The starting design is a 64-residue minibinder that lays its second and third helices against an acyl carrier protein from Plantactinospora.

Target sequence: MGIRQVSSDDITRQILEFLSAATGGMALAEDQDYIAEGLVNSIQAVELVTRVEQRFGIEVEVEDLDIDNFRTAGRIAAFVRRKRAAVSPDARDG

Starting binder: NNKKTREELLEDFSEFMKEKGMSEESAGLFYFTFSRYLKRNPDNIEEIYERFVKQVEKLAKKRQ

Co-folded model of the target and the binder:
């Protein structure tokens, strides 16, 4: 069945899980602007950023702070990939 | 340092973000991230404040 073979490159999926937890279990689309929809408050946004940093071994720097980087799971995933490519080799396992 | 405390910089930054018209979600993200940076870097709080202000100004110009 299709529940295995999760690639080490499933950053977007993990971010969607974080968003689901932050929104009370909602299944969000990768390109859904949950900020414009009002689904996340400031506390939840901080928790999301913190979990992203911890899970993927990156630090969000001051110059990275732009809500547009974080308003969809797809944008967060792209951000994570950029930070990992610049700082560390890669995350071979999750 | 210029004699401002961490608490004063947090208050100044919050007021600054309101003046720039930042959304509550964006302001919260900036505020809590700023607070963490100040705690991690107690000797560099003025530099950190300037970096955060510059980032907010950059974003405010994008909304022109």
């Amino acid at each position: 069945m299709g529940i295995r073979q999760v690639s080490s490159d499933d950053i977007t999926r993990q971010i969607l899980e974080f968003l689901s937890a932050a929104t009370g279990g909602m299944a969000l689309a990768e390109d859904q602007d949950y900020i414009a929809e009002g689904l996340v408050n400031s506390i939840q946004a901080v928790e999301l950023v913190t979990r992203v940093e911890q899970r993927f071994g990156i630090e969000v720097e001051v110059e990275d702070l732009d809500i547009d980087n974080f308003r969809t799971a797809g944008r967060i995933a792209a951000f994570v990939r950029r930070k990992r490519a610049a700082v560390s080799p890669d995350a071979r396992d999750g | 340092n210029n004699k401002k405390t961490r608490e004063e910089l947090l208050e100044d930054f919050s007021e600054f973000m309101k003046e720039k018209g930042m959304s509550e979600e964006s302001a919260g993200l900036f505020y809590f991230t700023f607070s963490r940076y100040l705690k991690r870097n107690p000797d560099n709080i003025e530099e950190i404040y300037e970096r955060f202000v510059k980032q907010v100004e950059k974003l405010a110009k994008k909304r022109q």

Binder residues Leu29, Phe30, Thr33 and Phe52 gather around the target's Leu65, whose backbone forms a hydrogen bond with binder Gln55. Salt bridges join binder Arg36 to target Glu53, binder Arg51 to target Glu63, and binder Lys62 to target Asp66 and Asp68. None of these binders has been made or assayed; every structure and outcome is a prediction. All substitutions are in the binder, and each mutant is compared with the parent sequence, meaning the best design up to that point.

What does Glu24Ala + Ser26Arg do to the starting design?

Result: The mutant ranks worse, and the parent sequence stays. Both helix 2 positions keep their target neighbours, with Ala24 grazing Ser42 and Arg26 lying against Ile67. Binder Leu29 loses target Leu65, but the contacts offer no clear explanation.

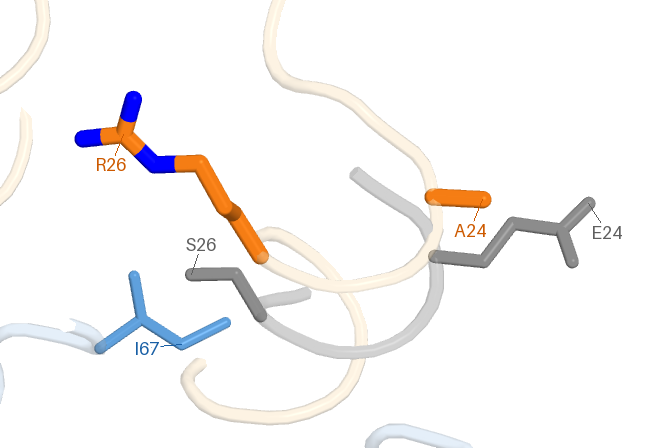
Ser26Arg and Glu24Ala with target Ile67, showing old side chains in gray, new ones in orange and target residues in blue. Here and below, any dashes link polar atoms that lie close in one sampled model; the text counts only contacts that most of the models share.

How does Asn2Pro + Phe30Leu fare?

Result: It ranks better and becomes the parent sequence. Pro2 sits in a loop without a lasting target contact, and Leu30 in helix 2 meets target Leu65 as phenylalanine did. Binder Leu29 loses Leu65 here too, so that loss need not be costly. The contacts leave the gain unexplained.

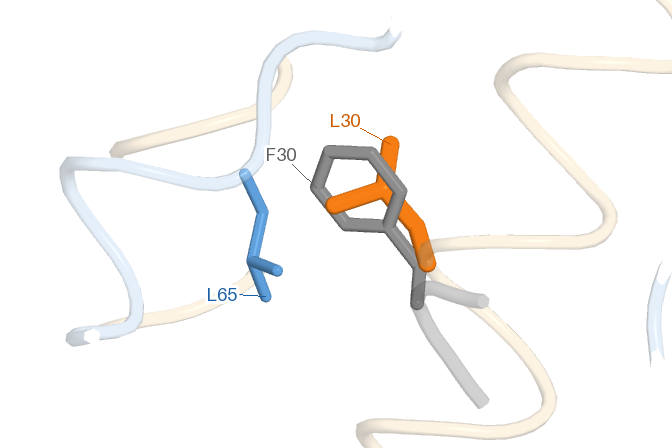
Phe30Leu beside target Leu65.

What follows from Met17Leu + Ser23Asp + Glu25Ile?

Result: The trio is predicted to stabilize the complex and is carried forward. In helix 2, Glu25 reached only target Ile35, whereas Ile25 nestles among Ile35, Val40, Asn41, Ser42, Ala45 and Ile67. Binder Leu29 shifts from target Ile67 and Phe70 to Val46 and Val49. Leu17 in helix 1 stays off the target, and Asp23 in a loop only brushes Ile67. Replacing a charge with a branched hydrocarbon in a largely nonpolar patch is a plausible benefit, though it is not isolated.

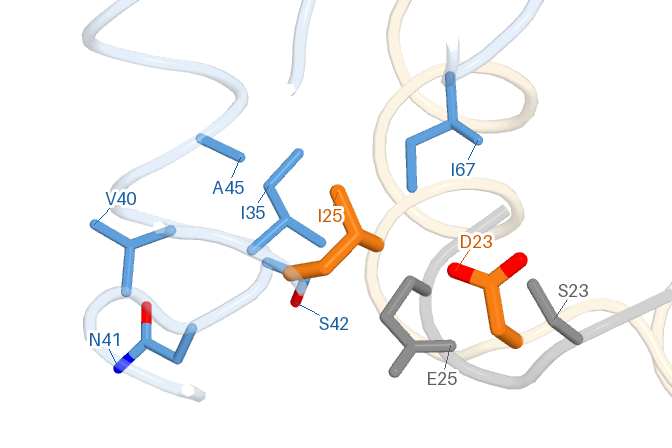
Glu25Ile and Ser23Asp with target Ile35, Val40, Asn41, Ser42, Ala45 and Ile67.

Where does Leu30Val + Phe32Met rank?

Result: It ranks worse and is dropped. Val30 still touches target Leu65, Met32 still touches target Val46, and helix 2 even gains contacts elsewhere. The smaller valine or the more flexible methionine may cover these nonpolar residues less well.

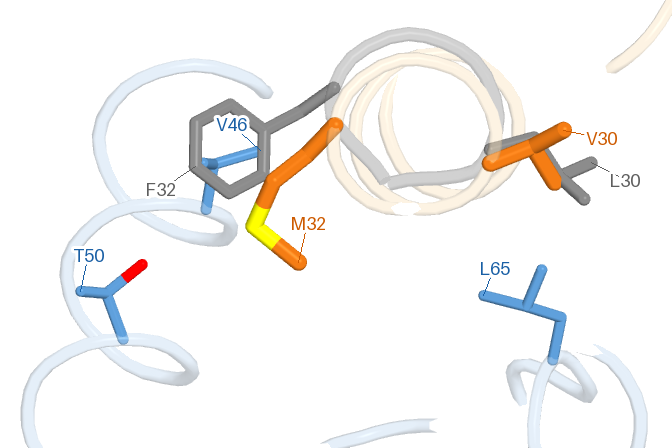
Phe32Met and Leu30Val with target Val46, Thr50 and Leu65.

What is the effect of Arg36Tyr + Tyr37His + Leu59Met?

Result: The combination is predicted to be very harmful. In helix 2, Tyr36 gives up the salt bridge to target Glu53, while His37 loses contact with target Glu61 and a hydrogen bond to the Val62 backbone. Met59 in helix 3 stays against target Asp66. Losing both polar links together may be what this parent sequence tolerates poorly.

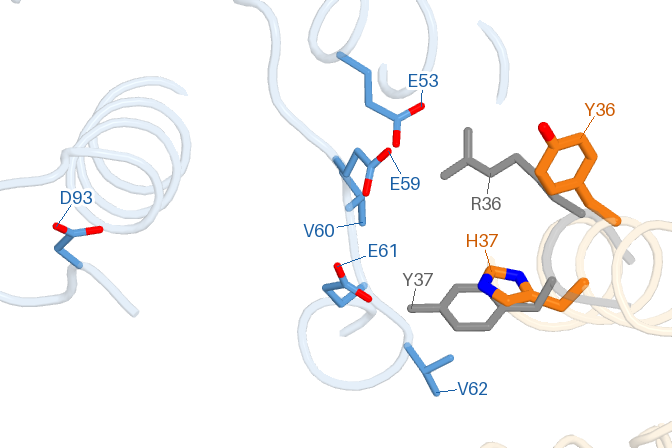
Tyr37His and Arg36Tyr with target residues including Glu53, Glu61 and Val62.

How does the complex respond to Leu30Glu + Phe32Gln + Leu59Phe?

Result: These substitutions are predicted to destabilize it. Glu30 and Gln32 remain against target Leu65 and Val46, respectively, and Phe59 adds Leu65 to its Asp66 contact. Polar groups probably pay to shed water beside those hydrophobic residues. Binder Ile25 also loses target Val40 and Ile67.

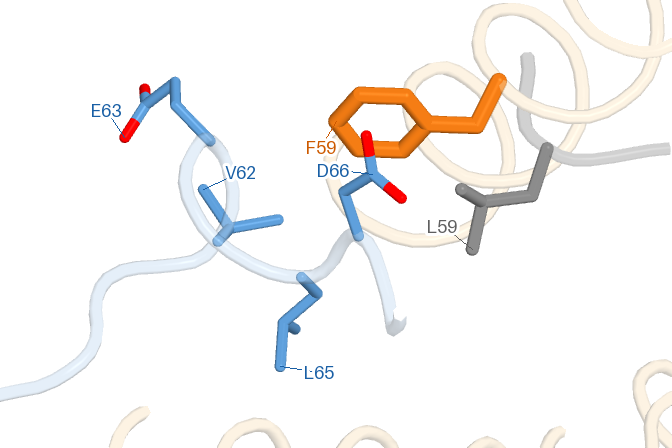
Leu59Phe with target Val62, Glu63, Leu65 and Asp66.

What happens with Glu24Met + Ile25Leu + Phe52Trp?

Result: The mutant ranks far worse. Leu25 keeps target Ile35, Asn41 and Ser42 but misses Val40, Ala45 and Ile67, suggesting that shape matters here as well as hydrophobicity. Met24 loosens against target Ser42. Trp52 in helix 3 retains target Val62 and Leu65, yet binder Tyr37 lets go of Glu61 and Val62, so the larger ring may share the blame.

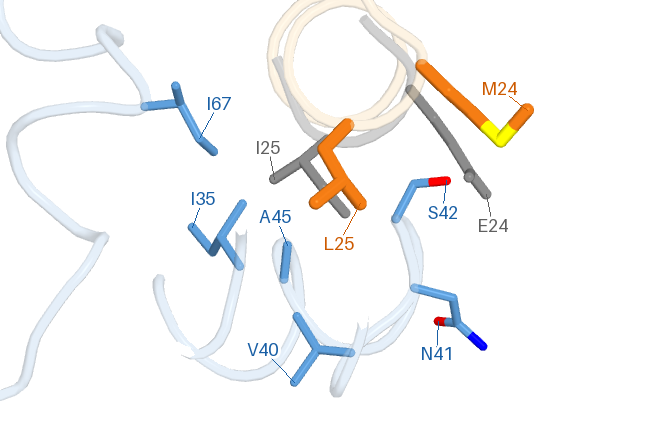
Ile25Leu and Glu24Met with target Ile35, Val40, Asn41, Ser42, Ala45 and Ile67.

How does Thr33Tyr + Arg51Gln compare with the parent sequence?

Result: The pair is predicted to be helpful, and this mutant becomes the parent sequence. In helix 2, Thr33 touched only target Leu65. Tyr33 also spans Val49, Glu53 and Val60 and hydrogen-bonds to Glu53, a likely match between a hydroxyl-tipped ring and a nonpolar surface with an acidic edge. Binder Phe32 gains target Thr50, and binder Tyr37 moves its hydrogen bond to the backbone of target Val60. The gain comes even though Gln51 in helix 3 surrenders the salt bridge to target Glu63.

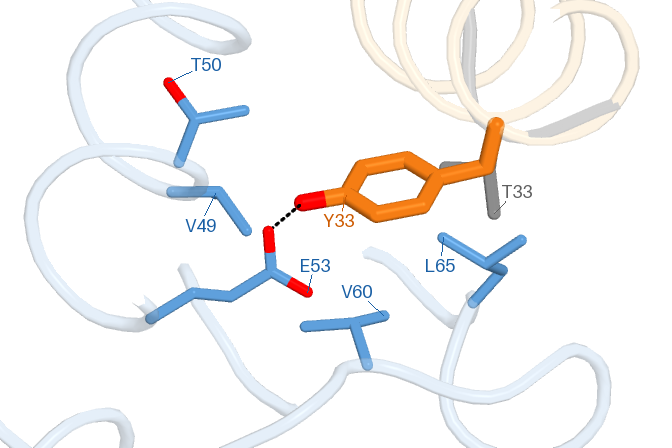
Thr33Tyr with target Val49, Thr50, Glu53, Val60 and Leu65.

What comes of Leu29Gln + Tyr33Pro + Arg40Tyr?

Result: It ranks far worse, and the binder cannot be placed reliably on the target. In the parent sequence, Leu29 covers target Val46 and Val49, Tyr33 bonds to target Glu53, and Arg40 pairs with target Glu59. The substitutions remove the chemistry behind each interaction, and proline may also distort helix 2.

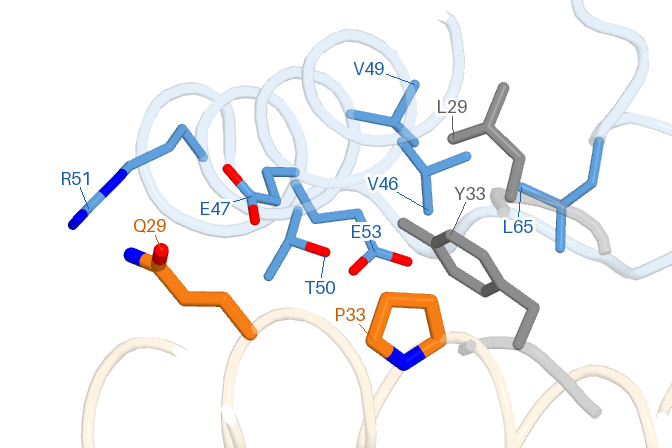
Tyr33Pro and Leu29Gln with target residues including Val46, Val49, Glu53 and Leu65.

What does Phe32Tyr + Arg36His + Tyr37Met do?

Result: It is predicted to be harmless, but brings no gain and is not kept. Tyr32 preserves the ring's contacts with target Val46 and Thr50. His36 loses the salt bridge to target Glu53, and Met37 trades the bond to target Val60 for contact with Val62. Those polar links appear dispensable in this parent sequence, perhaps because Tyr33 now engages the same region.

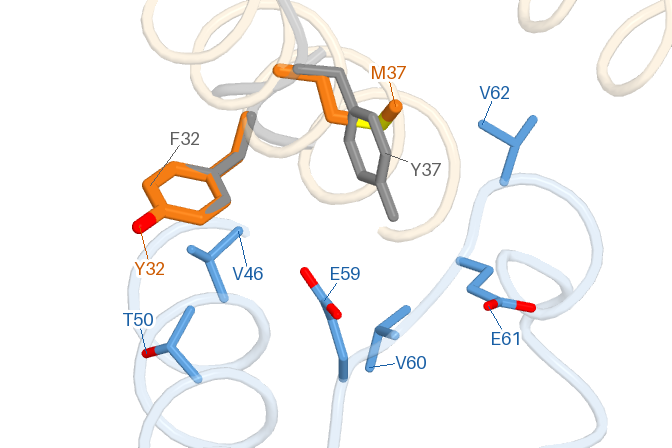
Phe32Tyr and Tyr37Met with target residues including Val46, Thr50, Val60 and Val62.

How does Tyr33Ser + Leu59Phe rank?

Result: It ranks worse. Ser33 only skims target Val62 and Leu65, giving up the ring's broad contact and its hydrogen bond to Glu53. Phe59 again adds target Leu65. Serine is probably too short to fill the space, although a cost from Phe59 cannot be excluded.

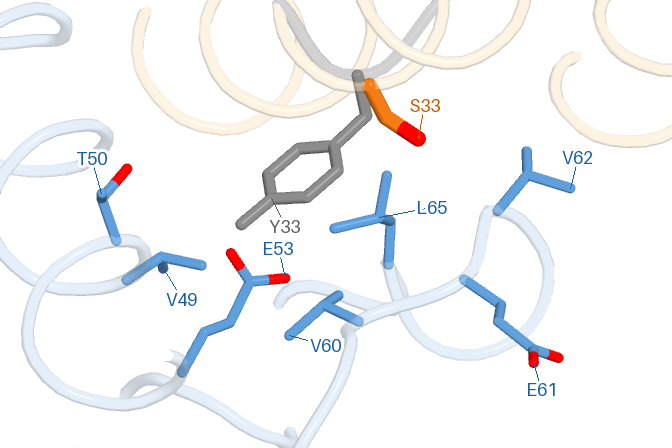
Tyr33Ser with target residues including Val49, Glu53, Val60, Val62 and Leu65.

What is expected of Tyr37Glu + Phe52Tyr?

Result: The ranking is about the same, so the parent sequence stands. Glu37 loses the hydrogen bond to target Val60 and finds no lasting partner. Tyr52 rests on target Val62 and Leu65 as phenylalanine did, suggesting room for a hydroxyl when the ring is kept.

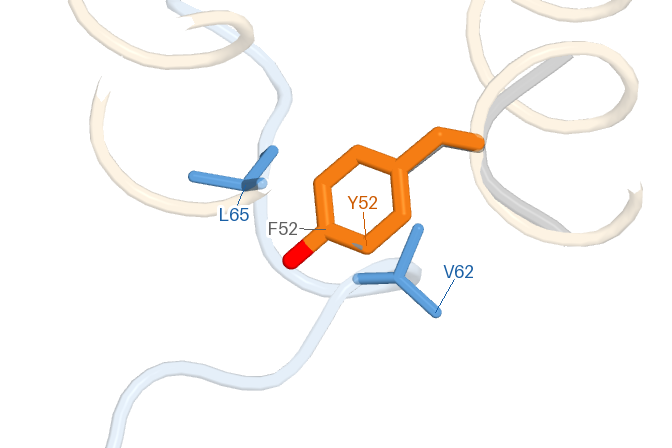
Phe52Tyr with target Val62 and Leu65.

What is expected of Tyr37Met + Phe52Glu?

Result: This pair is predicted to destabilize the complex greatly. Glu52 keeps target Val62 but loses Leu65. Further along helix 3, Gln55 loses its bond to the target's Leu65 backbone and Lys62 its salt bridge to target Asp68. Met37 has no lasting contact but was tolerated earlier, which points to the charge at position 52 as the likelier cause.

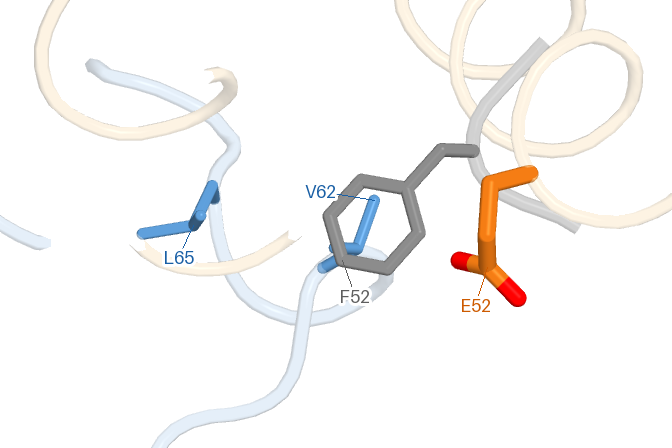
Phe52Glu with target Val62 and Leu65.

How does Gly28Ile + Leu59Trp fare?

Result: It is predicted to be harmful. Ile28 in helix 2 presses against target Ser42 and Val46, which glycine scarcely reached, but binder Ile25 loses target Ile35, Val40 and Asn41. Trp59 also leaves target Asp66. Added bulk at either position may displace more useful contacts than it creates.

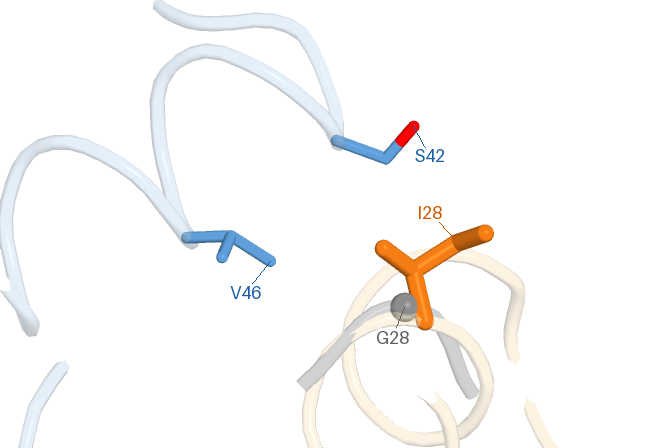
Gly28Ile with target Ser42 and Val46.

What follows from Leu29Trp + Phe32Ile + Arg36Glu?

Result: The mutant ranks far worse. Trp29 leaves target Val49 and spreads over Leu65, Asp66, Ile67 and Phe70, while Ile32 exchanges target Thr50 for Ser42 and Ile43. Binder Ile25 loses target Val40 and Ala45, hinting that helix 2 is reseated. Glu36 loses the salt bridge to target Glu53 and may be repelled by it.

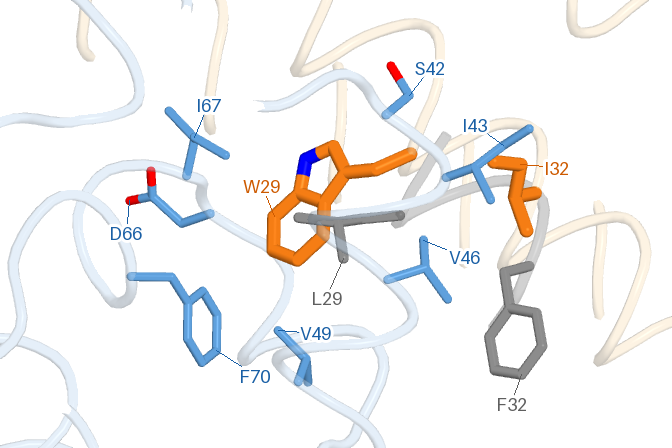
Leu29Trp and Phe32Ile with target residues including Ser42, Val46, Val49, Ile67 and Phe70.

What is the effect of Glu24Asp + Phe52Arg?

Result: It is predicted to be very harmful. Asp24 remains marginal near target Ser42. Arg52 loses target Leu65, and binder Gln55 loses both target Val62 and its bond to the Leu65 backbone. The resemblance to Phe52Glu suggests that this site disfavors a charge of either sign.

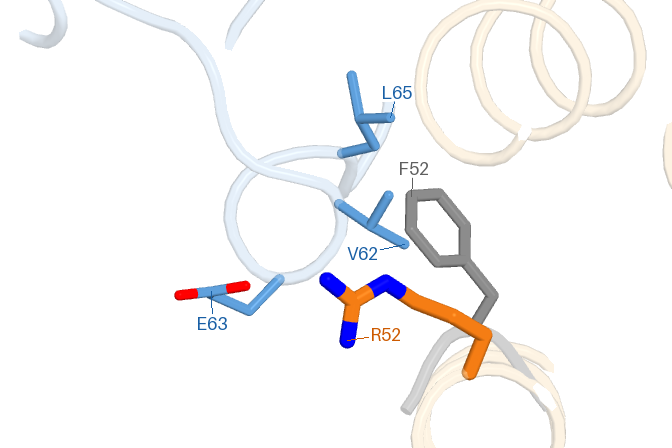
Phe52Arg with target Val62, Glu63 and Leu65.

Where does Glu24Leu + Tyr37Ala rank?

Result: It ranks about level with the parent sequence, which is retained. Leu24 only grazes target Ser42, and Ala37 drops the hydrogen bond to target Val60. Neither original side chain seems to contribute much in this background.

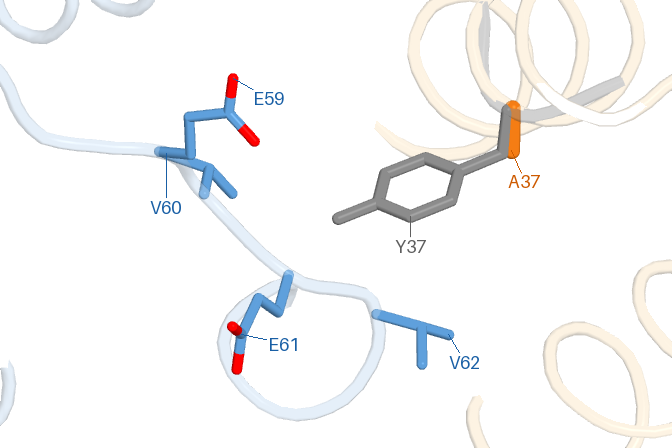
Tyr37Ala with target Glu59, Val60, Glu61 and Val62.

What happens with Tyr33Leu + Leu59Thr?

Result: The substitutions are predicted to destabilize the complex severely. Leu33 keeps target Val60 and Leu65 but loses Val49 and Glu53, hydrogen bond included. Thr59 stays on target Asp66, while binder Ile25 loses target Asn41, Ser42 and Ala45. Leucine probably lacks the reach and polar tip that suit position 33, and threonine may also weaken helix 3.

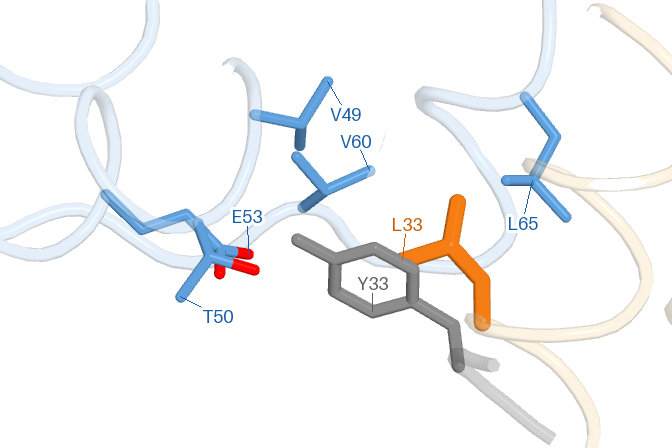
Tyr33Leu with target Val49, Thr50, Glu53, Val60 and Leu65.

The best design overall carries Asn2Pro + Met17Leu + Ser23Asp + Glu25Ile + Phe30Leu + Thr33Tyr + Arg51Gln. It ranks far better than the start, and its interface is predicted with confidence.

Final binder: NPKKTREELLEDFSEFLKEKGMDEISAGLLYFYFSRYLKRNPDNIEEIYEQFVKQVEKLAKKRQ

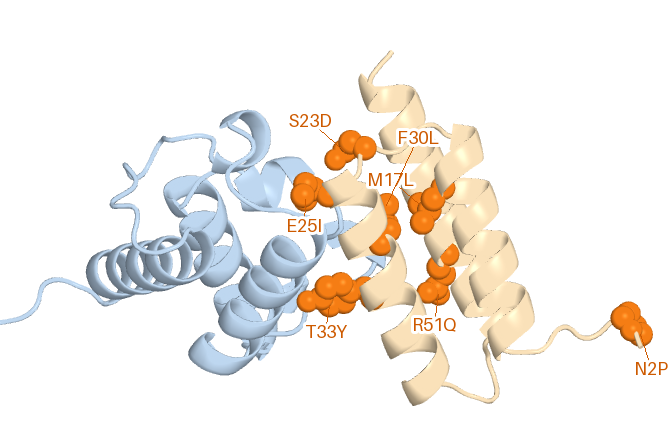
The whole final complex, with the target pale blue, the binder pale orange and side chains that differ from the start as orange spheres.

The predictions favor three main anchors on the binder, a reading inferred from substitutions made in groups. Position 25 suits isoleucine, fitted among target Ile35, Val40, Ala45 and Ile67. Position 33 suits tyrosine, which covers target Val49, Val60 and Leu65 while bonding to Glu53. Position 52 suits phenylalanine or tyrosine against target Val62 and Leu65. Binder Leu29, Leu30 and a ring at 32 complete the nonpolar face, supported by Gln55, Leu59 and Lys62 along the target's stretch from Val62 to Asp68. With Tyr33 present, binder positions 24 and 37 are permissive, and 36 can accept histidine.

The predictions argue against a charge at binder position 52, a smaller side chain or proline at 33, polar replacements at 29 and 30, loss of the ring at 32, an acid at 36, and extra bulk at 28, 29 or 59. Above all, they disfavor new contacts that come at the expense of the anchors.